# Mutating a minibinder against a winged helix-turn-helix regulator

The target is a winged helix-turn-helix transcriptional regulator from Eubacteriales.

Target sequence: MKHYTLPHQHGQSMSQLVEHIPDSEDFQIIANIFKQLSDPTRIRIFWILCHCEECVINISAMMEMSSPAVAHHLRLLRSSGLIESRREGKETYYRASQSSEAQSLHHMIEQMMDISCIHGNEHHQLPTV

Starting binder sequence: SPTLKDYTPEELFELVFNDEEAFEFFKRKFAKANPDVAEAFETASEPLAKMMVTFILQRAANQ

Predicted starting complex, target first:
């Protein structure tokens, strides 16, 4: 498949690209998702759950937060459809939803981290700044 | 003239993140279309707003 880089286009091409605005229902779903992700703690919890399935206690340890504070964020993420939970024995485990929305957001977050990595090499052993 | 369907999701990401005029144009267009979207843009950091614009464009390209 070909990959295109769009040229700079001023004044004319941008309106021609978007002849059809998404449905009103789609905008409501999108607005809610991005309201939930506007909290830096919540987006980081979502990102962690894209890579593993964990209980509240372990998420709390990873985030260095209390379990009630983490549970608050988990409730909001679940109500927006970005994460799901399952029970196994006495524990509840959380993970990112397999919905197309959650997968697209995960991919985009990784793309943003790749931009940051290019500028700062976050992987590790930066020689020195 | 090209349409959104001519672009990959990655090309749309690069457009929004690398072209400030494109980002501002689409942000304004989408905020006009829906007040909940406008409200979400008010609280978003710039990186999150760019993610939001990109996400909307990618969905529009699939329609």
């Amino acid at each position: 498949m070909k990959h295109y880089t769009l040229p700079h286009q001023h004044g004319q091409s941008m309106s021609q690209l978007v002849e059809h605005i998404p449905d009103s229902e789609d905008f409501q779903i999108i607005a809610n998702i991005f309201k939930q992700l506007s909290d830096p703690t919540r987006i980081r919890i979502f990102w962690i759950l894209c890579h593993c399935e964990e209980c509240v206690i372990n998420i709390s340890a990873m985030m260095e937060m209390s379990s009630p504070a983490v549970a608050h964020h988990l409730r909001l993420l679940r109500s927006s459809g970005l994460i799901e939970s399952r029970r196994e024995g006495k524990e509840t485990y959380y993970r990112a939803s397999q919905s197309s929305e959650a997968q697209s957001l995960h991919h985009m977050i990784e793309q943003m981290m790749d931009i940051s990595c290019i500028h700062g090499n976050e992987h590790h052993q930066l020689p020195t700044v | 003239s090209p349409t959104l369907k001519d672009y990959t999701p990655e090309e749309l990401f690069e457009l929004v993140f690398n072209d400030e005029e494109a980002f501002e144009f689409f942000k304004r267009k989408f905020a006009k279309a829906n007040p909940d979207v406008a409200e979400a843009f008010e609280t978003a950091s710039e990186p999150l707003a760019k993610m939001m614009v990109t996400f909307i464009l990618q969905r529009a390209a699939n329609q």

All structures and binding effects described here were predicted by computation, and none was measured.

## Met51 to Trp

Mutating the binder's Met51 to Trp was predicted to impair binding severely. In the starting design, which served as the first reference, this helix 4 methionine lay against the target's Phe34, Met108, Ile109 and Met112. With tryptophan, the binder could not be placed reliably on the target. A rigid double ring probably needed more room than this hydrophobic patch offered, and the reference was kept.

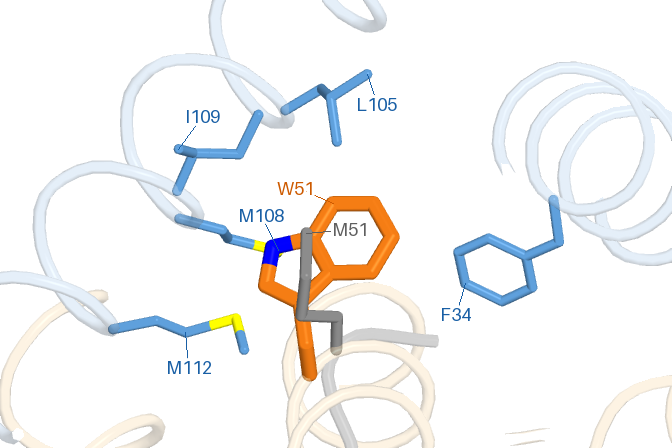
Binder Met51 to Trp near the target's Phe34, Met108, Ile109 and Met112, with the old side chain in gray, the new one in orange and target residues in blue. Only one of the repeated predictions is pictured each time, with dashes for its possible hydrogen bonds; the description keeps to bonds found in a majority of the models.

## Leu48 to Met and Met52 to Val

With Leu48 changed to Met and Met52 to Val in helix 4, predicted affinity fell steeply. Leu48 had touched the target's Phe34, Leu37 and Ser38, while Met52 had reached Ile30 and Phe34. The variant gave no trustworthy model of the complex and was dropped. Reshaping both side chains may have spoiled the fit around Phe34, though neither mutation can be blamed individually.

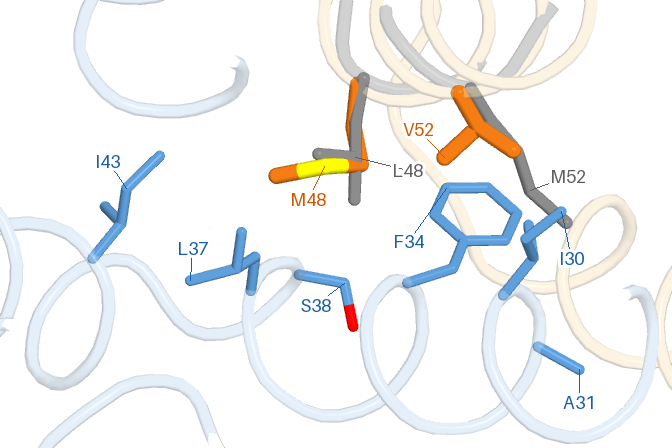
Binder Leu48 to Met and Met52 to Val, with the target's Ile30, Phe34, Leu37 and Ser38.

## Ile56 to Met and Leu57 to Glu

Ile56 to Met together with Leu57 to Glu, also in helix 4, was predicted to be highly damaging. Ile56 had nestled among the target's Pro22, Phe27 and Ile30, whereas Leu57 only grazed Val18. The variant's position on the target was too uncertain to reveal new contacts. Losing the branched isoleucine or introducing a charge near nonpolar surface could each have been costly, and neither change was kept.

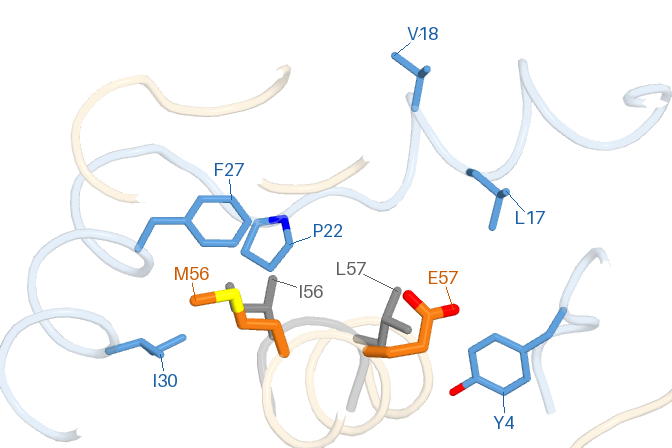
Binder Ile56 to Met and Leu57 to Glu, with the target's Val18, Pro22, Phe27 and Ile30.

## Met52 to Tyr

Changing Met52 to Tyr on its own was predicted to impair binding greatly. The methionine had contacted the target's Ile30 and Phe34. Tyrosine stayed against Phe34 and formed a hydrogen bond to its backbone, but gave up Ile30. Elsewhere some contacts appeared and others vanished, including the hydrogen bond from binder Glu10 to target His107. The ring may have shifted the binder in a way the flexible methionine did not, and Met52 stayed.

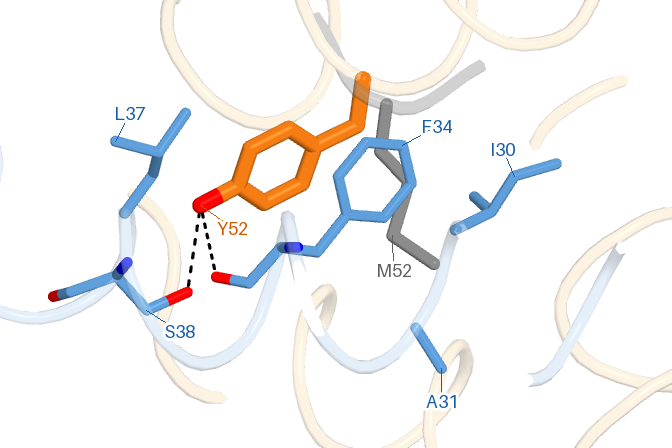
Binder Met52 to Tyr beside the target's Ile30 and Phe34.

## Ala40 to Leu and Thr54 to Val

Ala40 to Leu in helix 3, combined with Thr54 to Val in helix 4, was predicted to improve binding. Alanine had reached only the target's Ala31, while leucine extended to Phe34 and Lys35 as well. Valine kept threonine's contact with target Met108, replacing a hydroxyl with a methyl group.

The added nonpolar surface plausibly outweighed the loss of a salt bridge between binder Glu39 and target Lys35, although the share of each mutation is unknown. This variant became the reference.

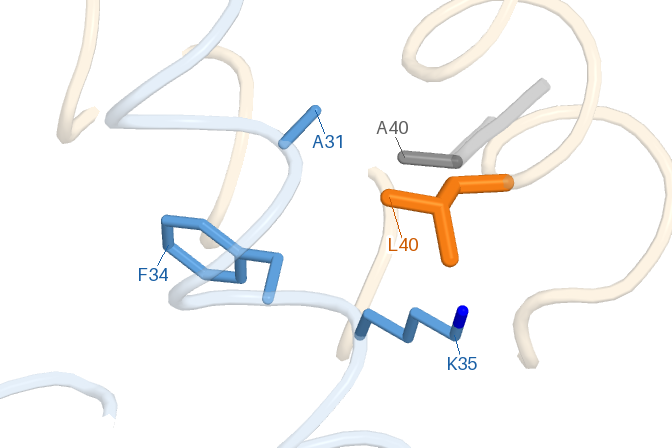
Binder Ala40 to Leu with the target's Ala31, Phe34 and Lys35.

## Phe25 to Met and Leu40 to Trp

When Phe25 in helix 2 became Met and the new Leu40 became Trp, predicted affinity dropped sharply. Methionine preserved the phenylalanine's contacts with the target's Met14 and Val18. Tryptophan touched target Phe34 and hydrogen-bonded to its backbone and to Ser38, but left Ala31 and Lys35. Binder Ile56 also lost target Pro22. Excess bulk at position 40 is a possible cause, but Met25 may have contributed. Both were discarded.

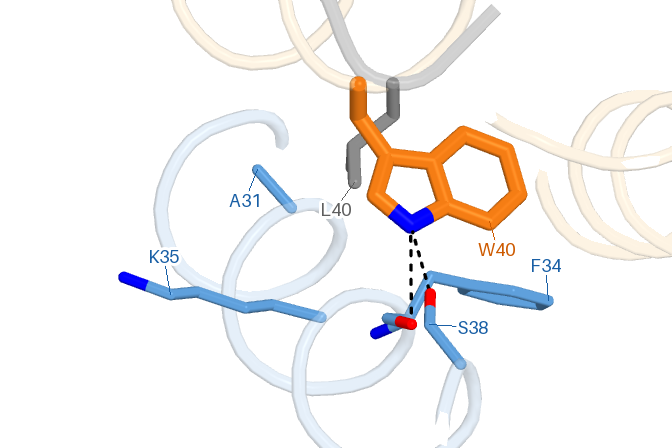
Binder Leu40 to Trp with the target's Ala31, Phe34, Lys35 and Ser38.

## Ile56 to Leu

The mutation Ile56 to Leu was predicted to be very damaging. Leucine retained the target's Phe27 and Ile30 but no longer met Pro22, which binder Arg59 picked up. Binder Leu40 also slipped off target Phe34. Leucine and isoleucine are the same size and differ in where they branch, so this site appeared to depend on shape as well as hydrophobicity. That would also fit the earlier variant containing Met56, and isoleucine remained.

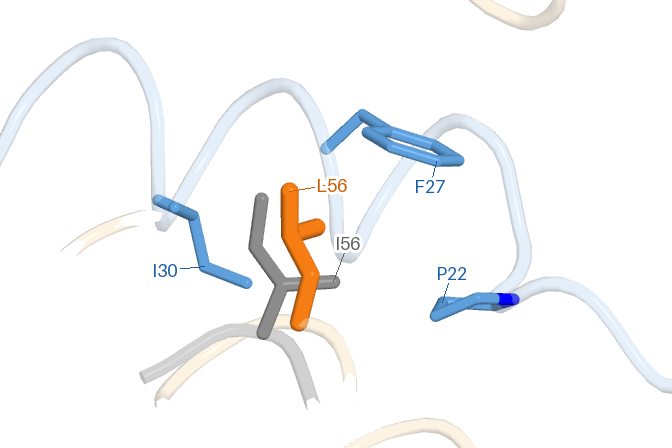
Binder Ile56 to Leu among the target's Pro22, Phe27 and Ile30.

## Val37 to Ile

Val37 to Ile, in helix 3, was predicted to be tolerated, with no clear gain. Valine had contacted the target's Phe27, and the longer isoleucine added Ile30 and Ala31. There seemed to be room for an extra carbon, but the wider contact brought no evident benefit, so the reference kept valine.

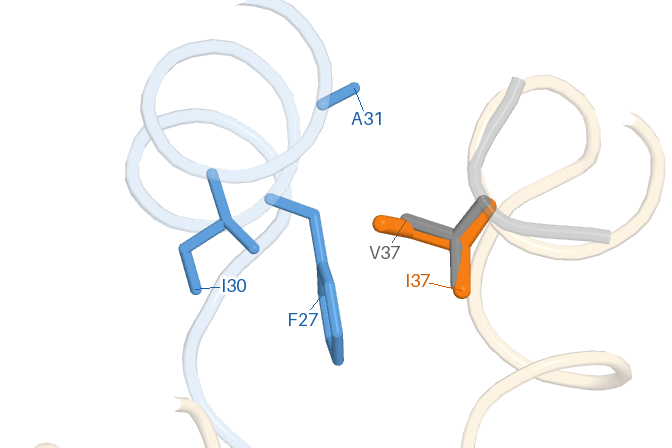
Binder Val37 to Ile with the target's Phe27, Ile30 and Ala31.

## Pro2 to Leu

Replacing Pro2 with Leu in the binder's N-terminal loop left predicted affinity about the same. Proline had only brushed the target's Gln16 and Leu17, and leucine settled against target Pro7 instead. Binder Tyr7 gained a contact with target Leu6, while binder Gln63 lost its hydrogen bond to target Asp26. This end of the chain probably contributed little with either residue, and the mutation was not adopted.

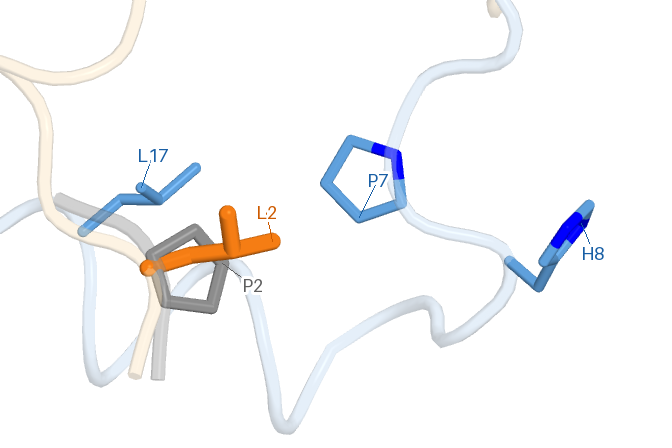
Binder Pro2 to Leu near the target's Pro7 and Leu17.

## Glu10 to Asp

Shortening Glu10 to Asp in helix 1 was predicted to be advantageous. In the reference, glutamate made only glancing contact with the target's Gln111, whereas aspartate formed hydrogen bonds to both His107 and Gln111. Binder Ser45 also gained a contact with target Val129. The charge was unchanged, so the shorter, less flexible side chain probably presented its carboxylate better to these polar partners. Asp10 was carried into the new reference.

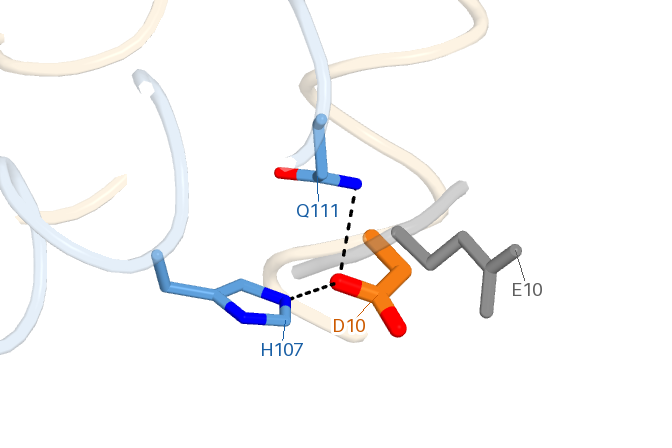
Binder Glu10 to Asp beside the target's His107 and Gln111.

## Leu48 to Lys

Leu48 to Lys produced a large fall in predicted affinity. Like leucine in the reference, lysine touched the target's Phe34 and Ser38, and it added a hydrogen bond to the Phe34 backbone. The contact between binder Ser45 and target Val129 disappeared. The cost of drawing a charged amine out of water onto a largely nonpolar patch probably exceeded the value of that bond, and leucine was retained.

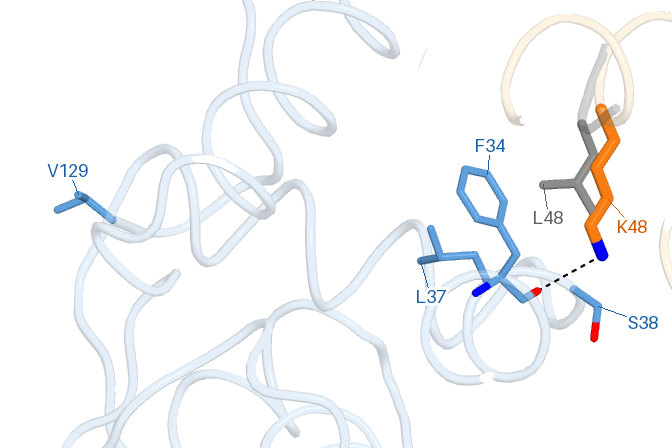
Binder Leu48 to Lys with the target's Phe34, Leu37 and Ser38.

## Thr3 to Ile and Phe55 to Ile

Thr3 to Ile in the N-terminal loop, paired with Phe55 to Ile in helix 4, was predicted to impair binding strongly. Threonine had scarcely reached the target's Leu17, and Ile3 engaged both Gln16 and Leu17. Ile55 kept the ring's contacts with target Ile30, Phe34 and Leu105, but exchanged Glu101 for Met108. Binder Asp10 lost its hydrogen bond to target Gln111.

A smaller side chain may have filled the space around position 55 less well, though the pairing prevents a firm attribution. The reference stood.

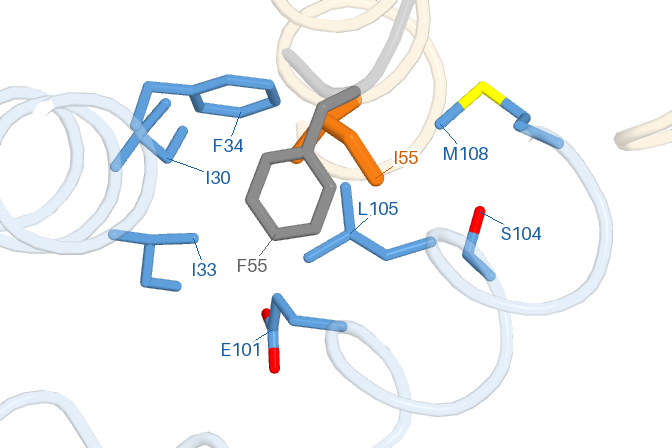
Binder Phe55 to Ile with the target's Ile30, Phe34, Glu101, Leu105 and Met108.

## Asn34 to Leu

Mutating Asn34 to Leu, in the loop between helices 2 and 3, was predicted to impair binding. Leucine kept asparagine's contact with the target's Phe27 and added Gln28, but nearby binder Asp36 lost its hydrogen bond to Gln28. Asparagine often stabilizes turns, and it may have helped to organize this polar edge of the interface. It stayed in the reference.

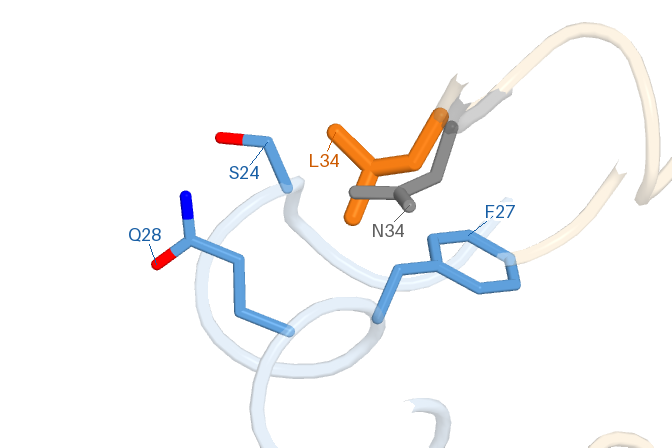
Binder Asn34 to Leu beside the target's Phe27 and Gln28.

## Ala33 to Glu

With Ala33 changed to Glu at the end of helix 2, predicted affinity rose. Alanine had touched only the target's Phe27 in the reference, and glutamate reached Ile21 too, as binder Lys29 let go of it. Elsewhere, binder Glu21 gained a hydrogen bond to target His10, and binder Leu48 regained target Leu37.

Glu33 formed no salt bridge with the target. Its methylene groups may have covered nonpolar surface while the charged tip stayed in water. This variant became the reference.

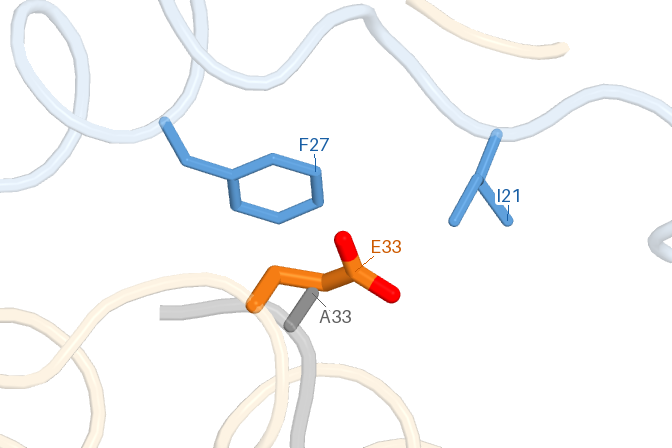
Binder Ala33 to Glu with the target's Ile21 and Phe27.

## Leu48 to Tyr

Leu48 to Tyr was predicted to be roughly neutral for binding. Tyrosine preserved leucine's contacts with the target's Phe34, Leu37 and Ser38, reached Val129, and added hydrogen bonds to the backbone at Phe34 and to Ser38. Meanwhile, binder Glu21 lost its bond to target His10, and binder Val37 left target Phe27. Unlike lysine, tyrosine offered a broad uncharged surface, which may explain why it was accommodated. Without a clear gain, Leu48 stayed.

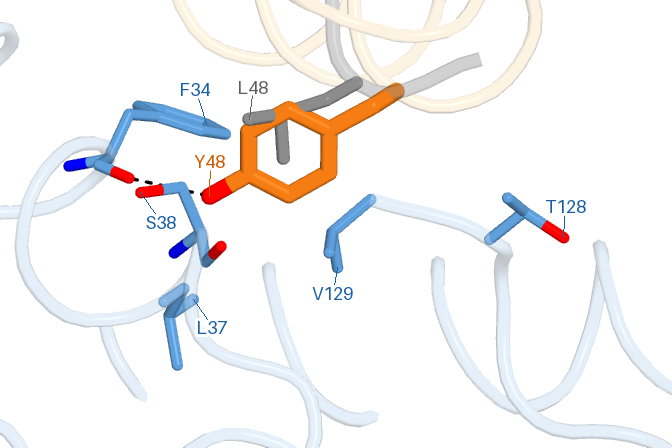
Binder Leu48 to Tyr with the target's Phe34, Leu37, Ser38 and Val129.

## Met51 to Val and Gln63 to Tyr

Met51 to Val, together with Gln63 to Tyr at the C-terminus, was predicted to be tolerated, leaving affinity little changed. Valine matched methionine's contacts with the target's Phe34, Met108 and Met112. Binder Pro47 moved against Met112 as binder Phe13 and Phe17 lost it. Tyr63 gave up glutamine's hydrogen bond to target Asp26 and merely skimmed His20. Position 51 seemed to accept a smaller hydrophobic residue more readily than tryptophan, but the pair was not carried forward.

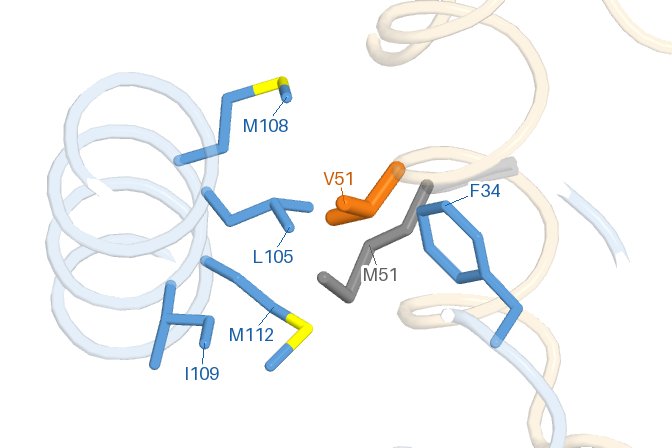
Binder Met51 to Val with the target's Phe34, Met108 and Met112.

## Asp10 to Val and Met51 to Val

Combining Asp10 to Val with Met51 to Val lowered predicted affinity. Val51 again maintained the contacts with the target's Phe34, Met108 and Met112. Val10 could not make aspartate's hydrogen bonds to target His107 and Gln111, and only grazed the latter. Since Val51 had been tolerated in the previous pairing, those missing bonds are the likelier cause, although neither mutation was tested alone. The reference was unchanged.

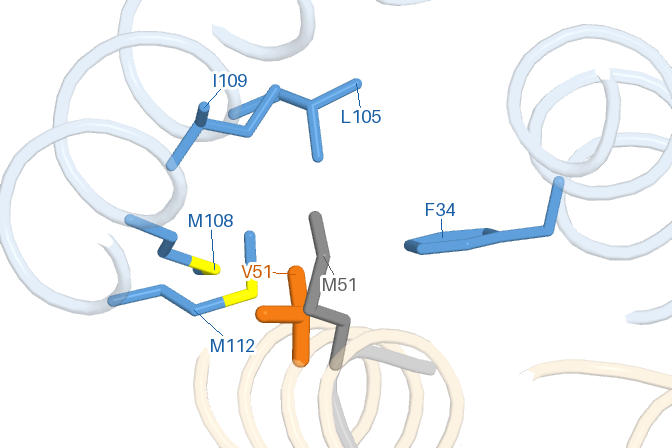
Binder Met51 to Val among the target's Phe34, Leu105, Met108, Ile109 and Met112.

## The final design and what the target wants

The best design overall carried Glu10 to Asp, Ala33 to Glu, Ala40 to Leu and Thr54 to Val. It was predicted to bind far better than the starting design, with a confidently modelled interface.

Final binder sequence: SPTLKDYTPDELFELVFNDEEAFEFFKRKFAKENPDVAELFETASEPLAKMMVVFILQRAANQ

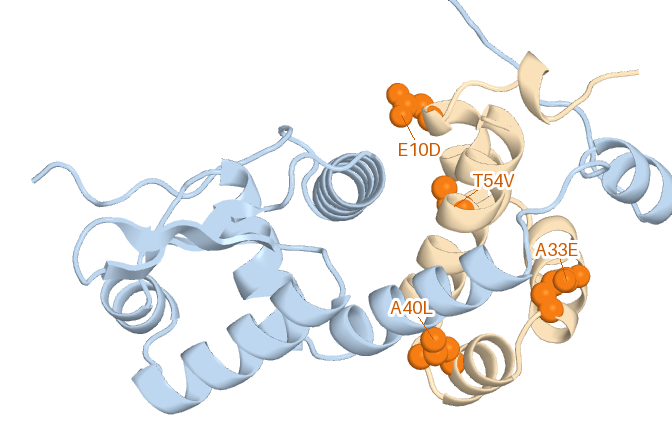
The final complex, with the target in pale blue, the binder in pale orange and side chains that differ from the start as orange spheres.

The predictions favor a closely fitted hydrophobic face on binder helix 4, covering the target's Phe27, Ile30, Phe34 and Met108. They favor Leu or Tyr at binder position 48, Met at 52 and specifically Ile at 56, with Met or possibly Val at 51. Phe55, Val54 and helix 3's Leu40 belong to the favored set, though their effects were never isolated. Binder Phe13, Phe17, Phe25, Phe26 and Phe30 extend the modelled nonpolar surface toward target Met112, Met14 and Val18.

At the edges, the predictions favor polar side chains on the binder: Asp10 facing the target's His107 and Gln111, Glu33 alongside Ile21 and Phe27, and Asn34 near Gln28. Binder Arg59, which was never varied, supplies modelled salt bridges to target Asp26 and Glu101.

The predictions argue against bulky rings at binder positions 51 and 52, and perhaps 40, as well as Lys at 48, Leu at 34 and even the subtle swap to Leu at 56. Near the target's Phe34, they favor a good nonpolar fit over a new hydrogen bond that comes with a charge or a disturbed fit.